# A nanobody against an Xre family regulator

A tyrosine sits on a helix of our target, offering both an aromatic ring to lean against and a hydroxyl for hydrogen bonding. Near it are an aspartate, several aliphatic side chains and the edge of a strand. The target is a putative Xre family transcriptional regulator from Selenomonadaceae, and the binder is a nanobody.

The target sequence: MEEHKYDTETGVELKRDVRPLTIKYQGRSKTFDMPGWYPATDECDATFTQDDLKVYDNAIKELKAEVEHLLLPNEIRTIRKRLNLTQIQAGLILGGGKRAFQKYESGDILPSRAISNLLRLLSIKPSLLKELPAADEE

The starting nanobody: QVQLVESGGGLVRTGGSLRLSCAASGSTSLIQYWKWYRQAPGLQREWIATISSLGVVSYASSVEGRFTGSRENEETVYLYLNNLEPEDTAVYYCEVINKDTGESYWGQGTQVTVSS

Predicted starting complex, target first:
């Protein structure tokens, strides 16, 4: 269904649409479908809801993670569960603190390269987990 | 509360280059996006680039390939203007968006003039 909206400053009609948007990071590009309220002209007057901006933020994080070789939220969750760790335990043992893994797995923040590589190694050889001390909860 | 100051504008010949800066002060940790706009006399303000807090950039088609946005740090972004043409003449503004409230803050702008 087509919905209509008008820009409050100009009166220009905006239509609910999905248009390609290209983002760039360190010589790499990604084009994704960006939902929004779009004018008939180019995107310089487009309006985005908070839900639309979640799509934009996710695309940003995926490109950065690809370029910097960081694990994505679903990969982190899979490895953590395979290690039989709660999110709190993972943060205290693997780093970042008790709330870090909740944020990684929700997609709120990207993990560091170091944490990504640690998780990769533990995915290969889970027995190494017993060699790691846990931080005190703070 | 965020204050923004744009700088780096000036007079340049066709084909020339400039680097614009947007420096923020105040509650800069709340900035989600840095956006660059321009406004030529008698025209509507035009979006040209968005720089995310992660350093990932998107561009309007009118400037893609010629302009490059980058994030220096939590307080400063740049916009590199290359292969400038007279139609790029405008006041260039930066806007920041507060990630918690969605509120926007604007700078006063910096004039870019491209002579033929």
């Amino acid at each position: 269904m087509e919905e209509h909206k008008y820009d409050t400053e100009t009166g220009v009609e905006l239509k609910r649409d999905v248009r390609p948007l290209t983002i760039k990071y360190q010589g790499r590009s990604k084009t994704f479908d960006m939902p929004g309220w779009y004018p008939a002209t180019d995107e310089c007057d487009a309006t985005f809801t908070q839900d639309d901006l979640k799509v934009y933020d996710n695309a940003i994080k995926e490109l950065k993670a690809e370029v910097e070789h960081l694990l994505l939220p679903n990969e982190i969750r899979t490895i953590r569960k395979r290690l039989n760790l709660t999110q709190i335990q993972a943060g205290l043992i693997l780093g970042g603190g008790k709330r870090a893994f909740q944020k990684y797995e929700s997609g709120d923040i990207l993990p560091s390269r170091a944490i990504s590589n640690l998780l990769r190694l533990l995915s290969i050889k889970p027995s190494l987990l017993k060699e790691l001390p846990a931080a005190d909860e703070e | 509360q965020v204050q923004l100051v744009e700088s780096g504008g000036g007079l340049v010949r066709t084909g020339g280059s400039l680097r614009l800066s947007c420096a923020a002060s105040g509650s800069t940790s709340l900035i989600q996006y840095w956006k660059w706009y321009r406004q030529a006399p008698g025209l509507q303000r035009e979006w040209i680039a968005t720089i995310s807090s992660l350093g990932v950039v998107s561009y309007a088609s009118s400037v893609e390939g010629r302009f490059t946005g980058s994030r220096e740090n939590e307080e400063t972004v740049y916009l590199y203007l290359n292969n400038l043409e007279p139609e790029d003449t405008a006041v260039y503004y930066c806007e920041v968006i507060n990630k918690d409230t969605g509120e926007s803050y604007w700078g006063q702008g910096t004039q870019v003039t491209v002579s033929s």

Every structure and outcome here was computed, and none was measured. Residues are numbered sequentially along each chain, without an antibody numbering scheme.

At the start, the nanobody's CDR2 lay across the target's strand, from L21 to Y25, and its helix, from Y56, our tyrosine, to K64. In CDR1, Q32 and Y33 hydrogen-bonded to target D57. From the framework, Q44 touched target T10, and E64 formed a salt bridge with target K24. A script then chose mutations, making each on the best design so far, which we will call the incumbent.

## 1. S58->N

With S58->N in CDR2, the modelled complex seemed far more loosely bound. The serine had rested against target L21 and I23 and hydrogen-bonded to target Y56, whereas the asparagine design could not be placed reliably. Perhaps the larger amide was hard to accommodate in this setting. The starting design remained the incumbent.

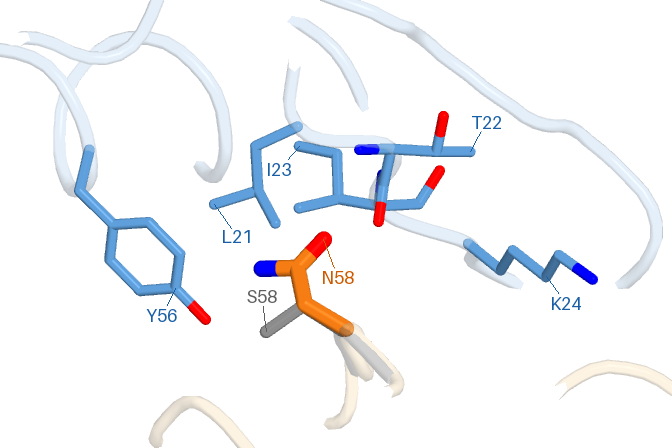
S58->N overlaid on the earlier pose, with the old side chain gray, the new one orange, and target residues including L21, I23 and Y56 blue. Here and below, any dashes link polar atoms that lie close in one sampled model; a bond that most other predictions lack is treated as absent in the text.

## 2. S58->F

Our model estimated that S58->F greatly diminished binding. Phenylalanine cannot make serine's hydrogen bond to target Y56, and its ring may have been too bulky beside target L21 and I23. No dependable pose emerged, and the serine stayed.

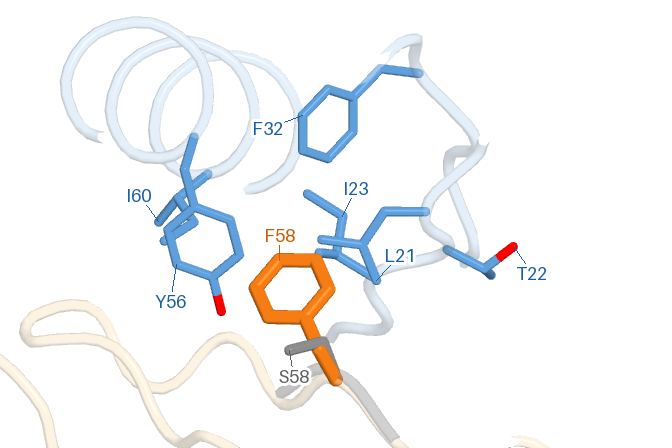
S58->F overlaid on the earlier pose, near target L21, I23, F32 and Y56.

## 3. L54->D

We examined predicted binding for L54->D in CDR2, and the result was a loss relative to the incumbent. Leucine had lain against target I60, K61 and K64; with aspartate, the pose was uncertain. Lysines might seem to invite an acid, but their long hydrocarbon stems also make a greasy surface, which probably suited leucine. The mutation was dropped.

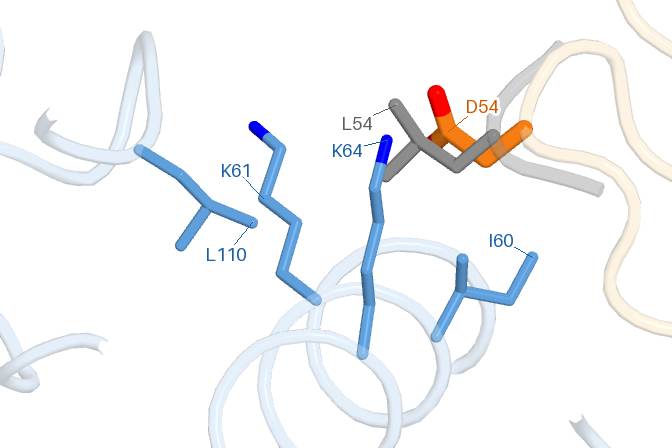
L54->D beside target I60, K61 and K64.

## 4. V57->E

For V57->E in CDR2, the model expected binding to rise. Both valine and glutamate hydrogen-bonded to target K24 through the main chains, while binder E64 lost its packing against that lysine. These contacts do not explain the gain, although a negative charge near the lysine may have helped. This design became the incumbent.

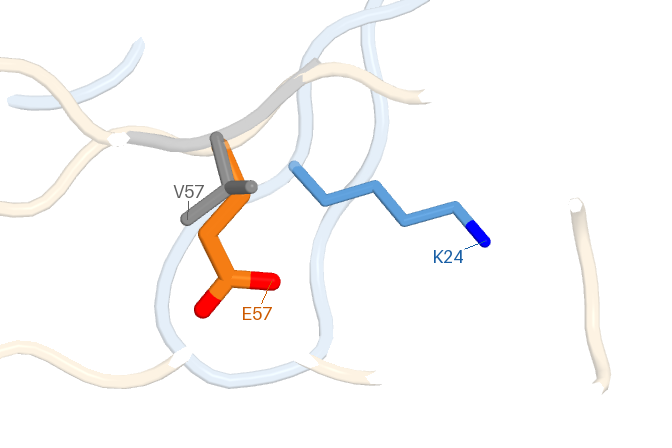
V57->E next to target K24.

## 5. G55->Y

With G55->Y in CDR2, the predicted complex seemed much more weakly held. Glycine had only grazed target K24 and Y25, yet its replacement left no trustworthy pose. The loop may need glycine's backbone freedom, or may simply lack room for a ring. The incumbent stood.

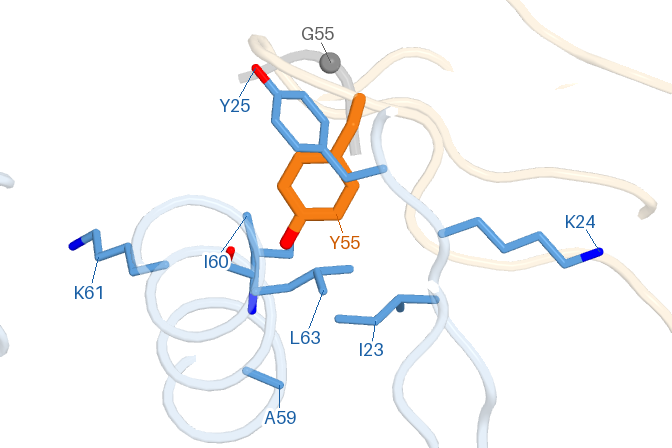
G55->Y overlaid on the earlier pose, among target K24, Y25, I60 and L63.

## 6. T50->R

Our model estimated that T50->R in CDR2 sharply diminished binding. Threonine had sat against target Y56, and the arginine design found no convincing placement. A long, charged side chain probably fitted poorly where a compact one had met the tyrosine. Threonine was kept.

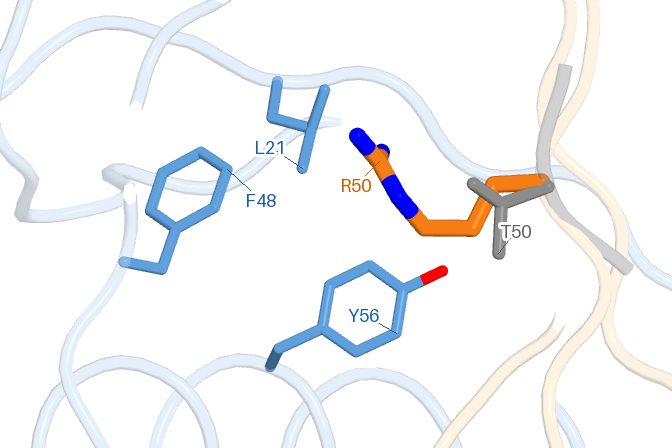
T50->R with target L21, F48 and Y56.

## 7. V56->I

For V56->I in CDR2, the comparison of predicted binding showed a large loss against the incumbent. Valine had nestled among target I23, Y25 and I60, between strand and helix. Isoleucine adds only a methylene, yet the pose became unreliable, suggesting a hydrophobic niche with little spare room. Valine stayed.

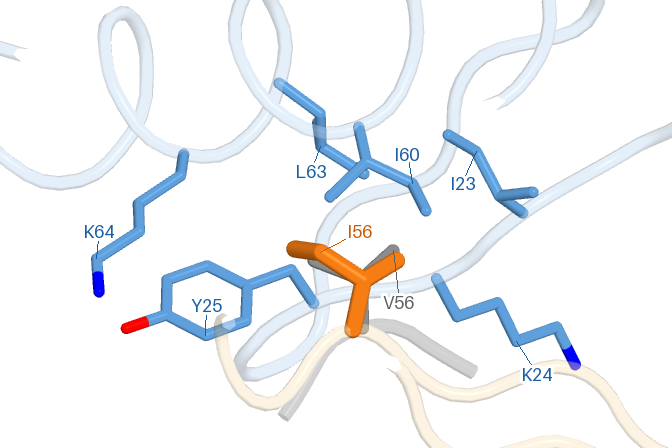
V56->I among target I23, Y25 and I60.

## 8. L54->E

For L54->E, the model expected binding to fall steeply. In this incumbent, leucine touched target I60 and K64, and with glutamate the model could not settle on a pose. Both acids had now fared badly, so the trouble probably lay in putting a carboxylate on this surface, whatever its reach. The incumbent was unchanged.

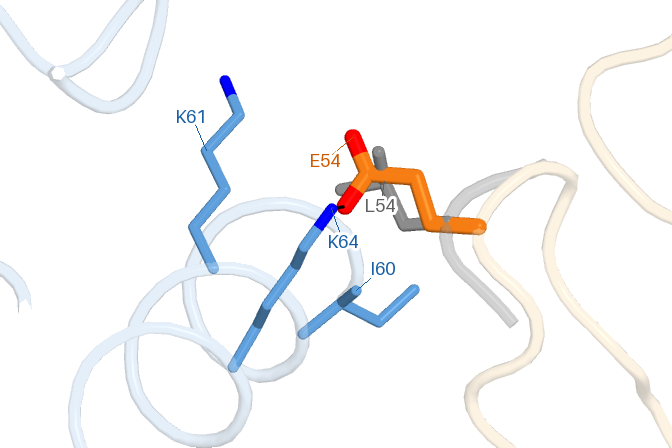
L54->E facing target I60, K61 and K64.

## 9. S58->F

With S58->F, now alongside binder E57, the modelled complex seemed far more loosely bound. Serine had touched target I23 and hydrogen-bonded to target Y56; phenylalanine again gave no credible arrangement. Excess bulk and the missing polar group remained plausible reasons, and the mutation was discarded.

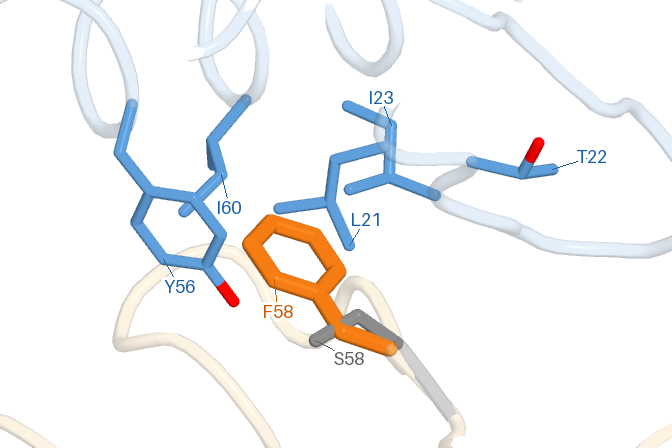
S58->F overlaid on the earlier pose, beside target L21, I23, Y56 and I60.

## 10. S58->N

Our model estimated that S58->N, now alongside binder E57, boosted binding. Asparagine kept serine's contact with target I23 and its hydrogen bond to target Y56, and added packing against target L21 and the tyrosine itself. Elsewhere, binder Q44 gained a hydrogen bond to the backbone of target E43.

Recall that this mutation fared very badly in design 1, which differed only in having valine at binder position 57. Size alone therefore cannot explain that loss. The effect of asparagine apparently depended on its neighbour, though the contacts do not say how. The new incumbent carried E57 and N58.

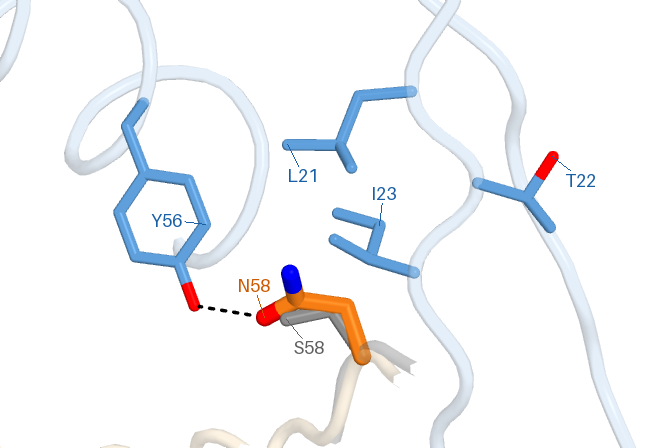
S58->N with target L21, T22, I23 and Y56.

## 11. Y33->K

We examined predicted binding for Y33->K in CDR1, and found a heavy loss relative to the incumbent. The binder's tyrosine had leaned on target Y56 and hydrogen-bonded to target D57. Lysine could in principle pair with that aspartate, but no reliable pose appeared, suggesting that charge was a poor substitute for the ring and its hydroxyl. Tyrosine was retained.

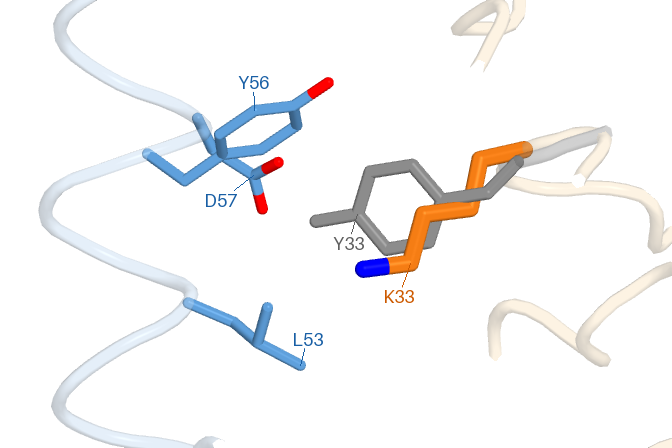
Y33->K overlaid on the earlier pose, near target L53, Y56 and D57.

## 12. G102->A

For G102->A in CDR3, the model expected binding to fall sharply. Glycine had made no consistent contact with the target, so the contacts cannot explain why the alanine design lacked a clear pose. An effect on the loop's shape is one possibility. The incumbent stood.

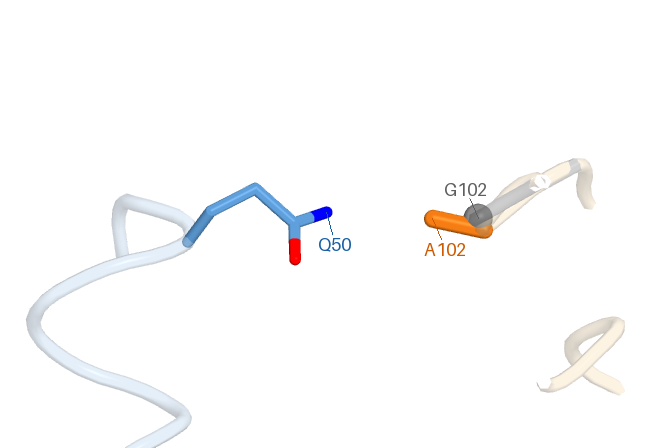
G102->A shown with target Q50.

## 13. L54->D

With L54->D, this time on the incumbent carrying E57 and N58, the computed complex seemed much more loosely bound. Leucine's packing against target I60, K61 and K64 gave way to an uncertain pose. The nearby mutations had apparently made this patch no more welcoming to an acid, and leucine stayed.

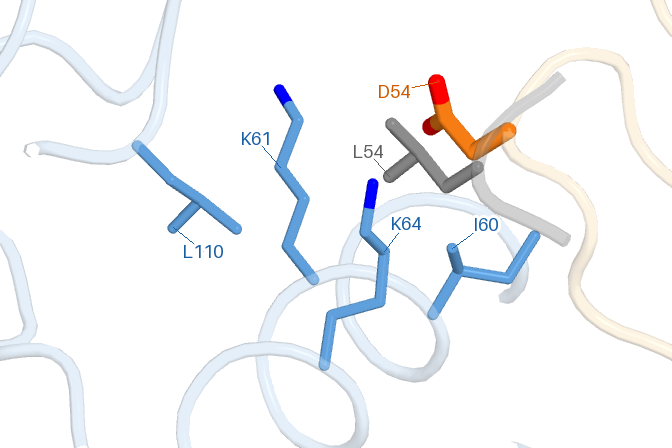
L54->D near target I60, K61, K64 and L110.

## 14. E57->T

Our model estimated that E57->T strengthened binding. Threonine preserved the main-chain pairing with target K24 and added a hydrogen bond to that residue's backbone. It has nearly the shape of the original valine, but carries a hydroxyl close to the main chain, which probably served this strand edge better than glutamate's charge. This design became the incumbent, carrying T57 and N58.

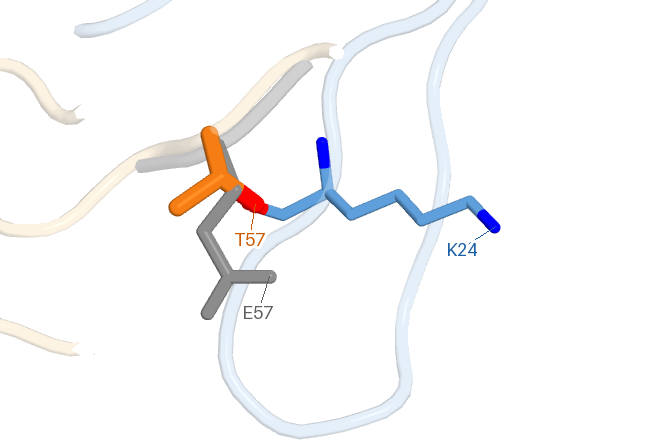
E57->T alongside target K24.

## 15. V56->I

When V56->I was examined next to binder T57 and N58, the result was a large loss in predicted binding. Valine had still been tucked against target I23, Y25 and I60, and isoleucine again left the placement in doubt. The repeat in a different background supported the idea of a snug niche, and valine was kept.

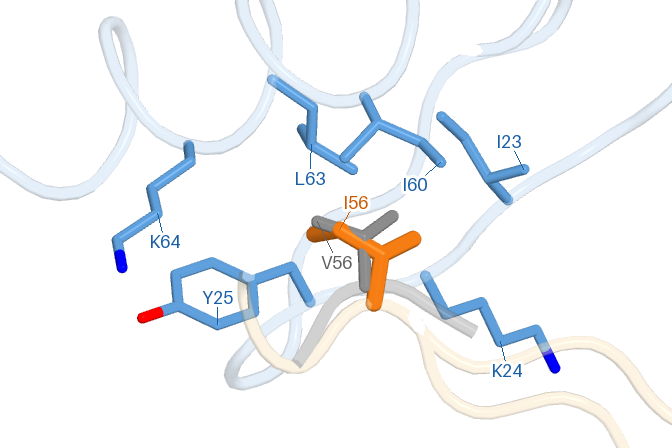
V56->I with target I23, Y25, I60 and L63.

## 16. Q32->K

For Q32->K in CDR1, the model expected binding to hold at about the same level. Glutamine's hydrogen bond to target D57 became a salt bridge. The added attraction may have been offset by the cost of drawing charged groups away from water. With no clear gain, the incumbent kept its glutamine.

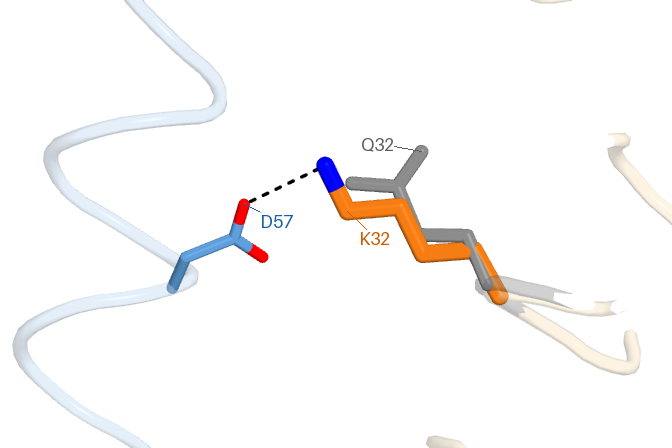
Q32->K facing target D57.

## 17. S52->I

With S52->I in CDR2, the modelled complex seemed far less tightly bound. Serine had only brushed target I60, and the isoleucine design had no well-defined pose. Even beside a hydrophobic partner, a larger, branched side chain may have crowded the interface or disturbed the loop. The incumbent stayed.

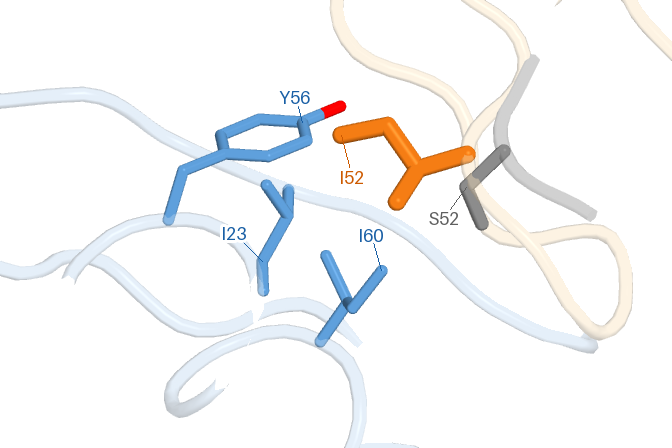
S52->I overlaid on the earlier pose, near target I23, Y56 and I60.

## What this target wants from a binder

The best design overall was design 14, whose sequence was: QVQLVESGGGLVRTGGSLRLSCAASGSTSLIQYWKWYRQAPGLQREWIATISSLGVTNYASSVEGRFTGSRENEETVYLYLNNLEPEDTAVYYCEVINKDTGESYWGQGTQVTVSS

It differed from the start by V57->T, reached by way of glutamate, and S58->N. Its predicted binding was far better than that of the starting nanobody, and its interface was modelled with confidence.

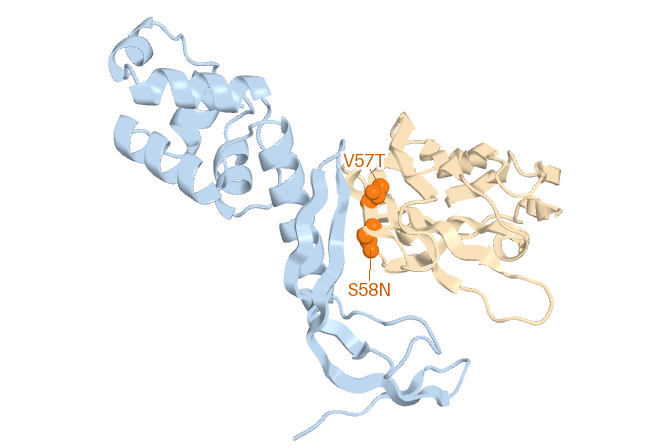
The whole final complex, with the target pale blue, the binder pale orange, and the changed side chains T57 and N58 as orange spheres.

The predictions favored a CDR2 that spans the target's strand and helix. On the hydrophobic side, that meant leucine at binder position 54, against target I60, K61 and K64, and valine at binder position 56, among target I23, Y25 and I60. On the polar side, it meant threonine at binder position 57, bonding to the backbone of target K24, and asparagine at binder position 58, both packing and hydrogen-bonding with target Y56. That asparagine fared well next to glutamate or threonine, but badly next to the original valine.

In CDR1, the predictions favored keeping Y33 against target L53, Y56 and D57, while binder position 32 accepted either glutamine or lysine as a partner for the aspartate. Around this core, binder Y59 and E64 met target K24, binder Q44 reached target T10 and E43, and the backbone of binder W47 bonded to target D45, though none of those binder positions was mutated.

The changes to avoid in the binder, as far as these predictions went, were acids at 54, phenylalanine at 58, lysine at 33, and the larger side chains tried at T50, S52, G55, V56 and G102. What the model preferred was a close hydrophobic fit, with compact polar side chains meeting the strand edge and the tyrosine we began with.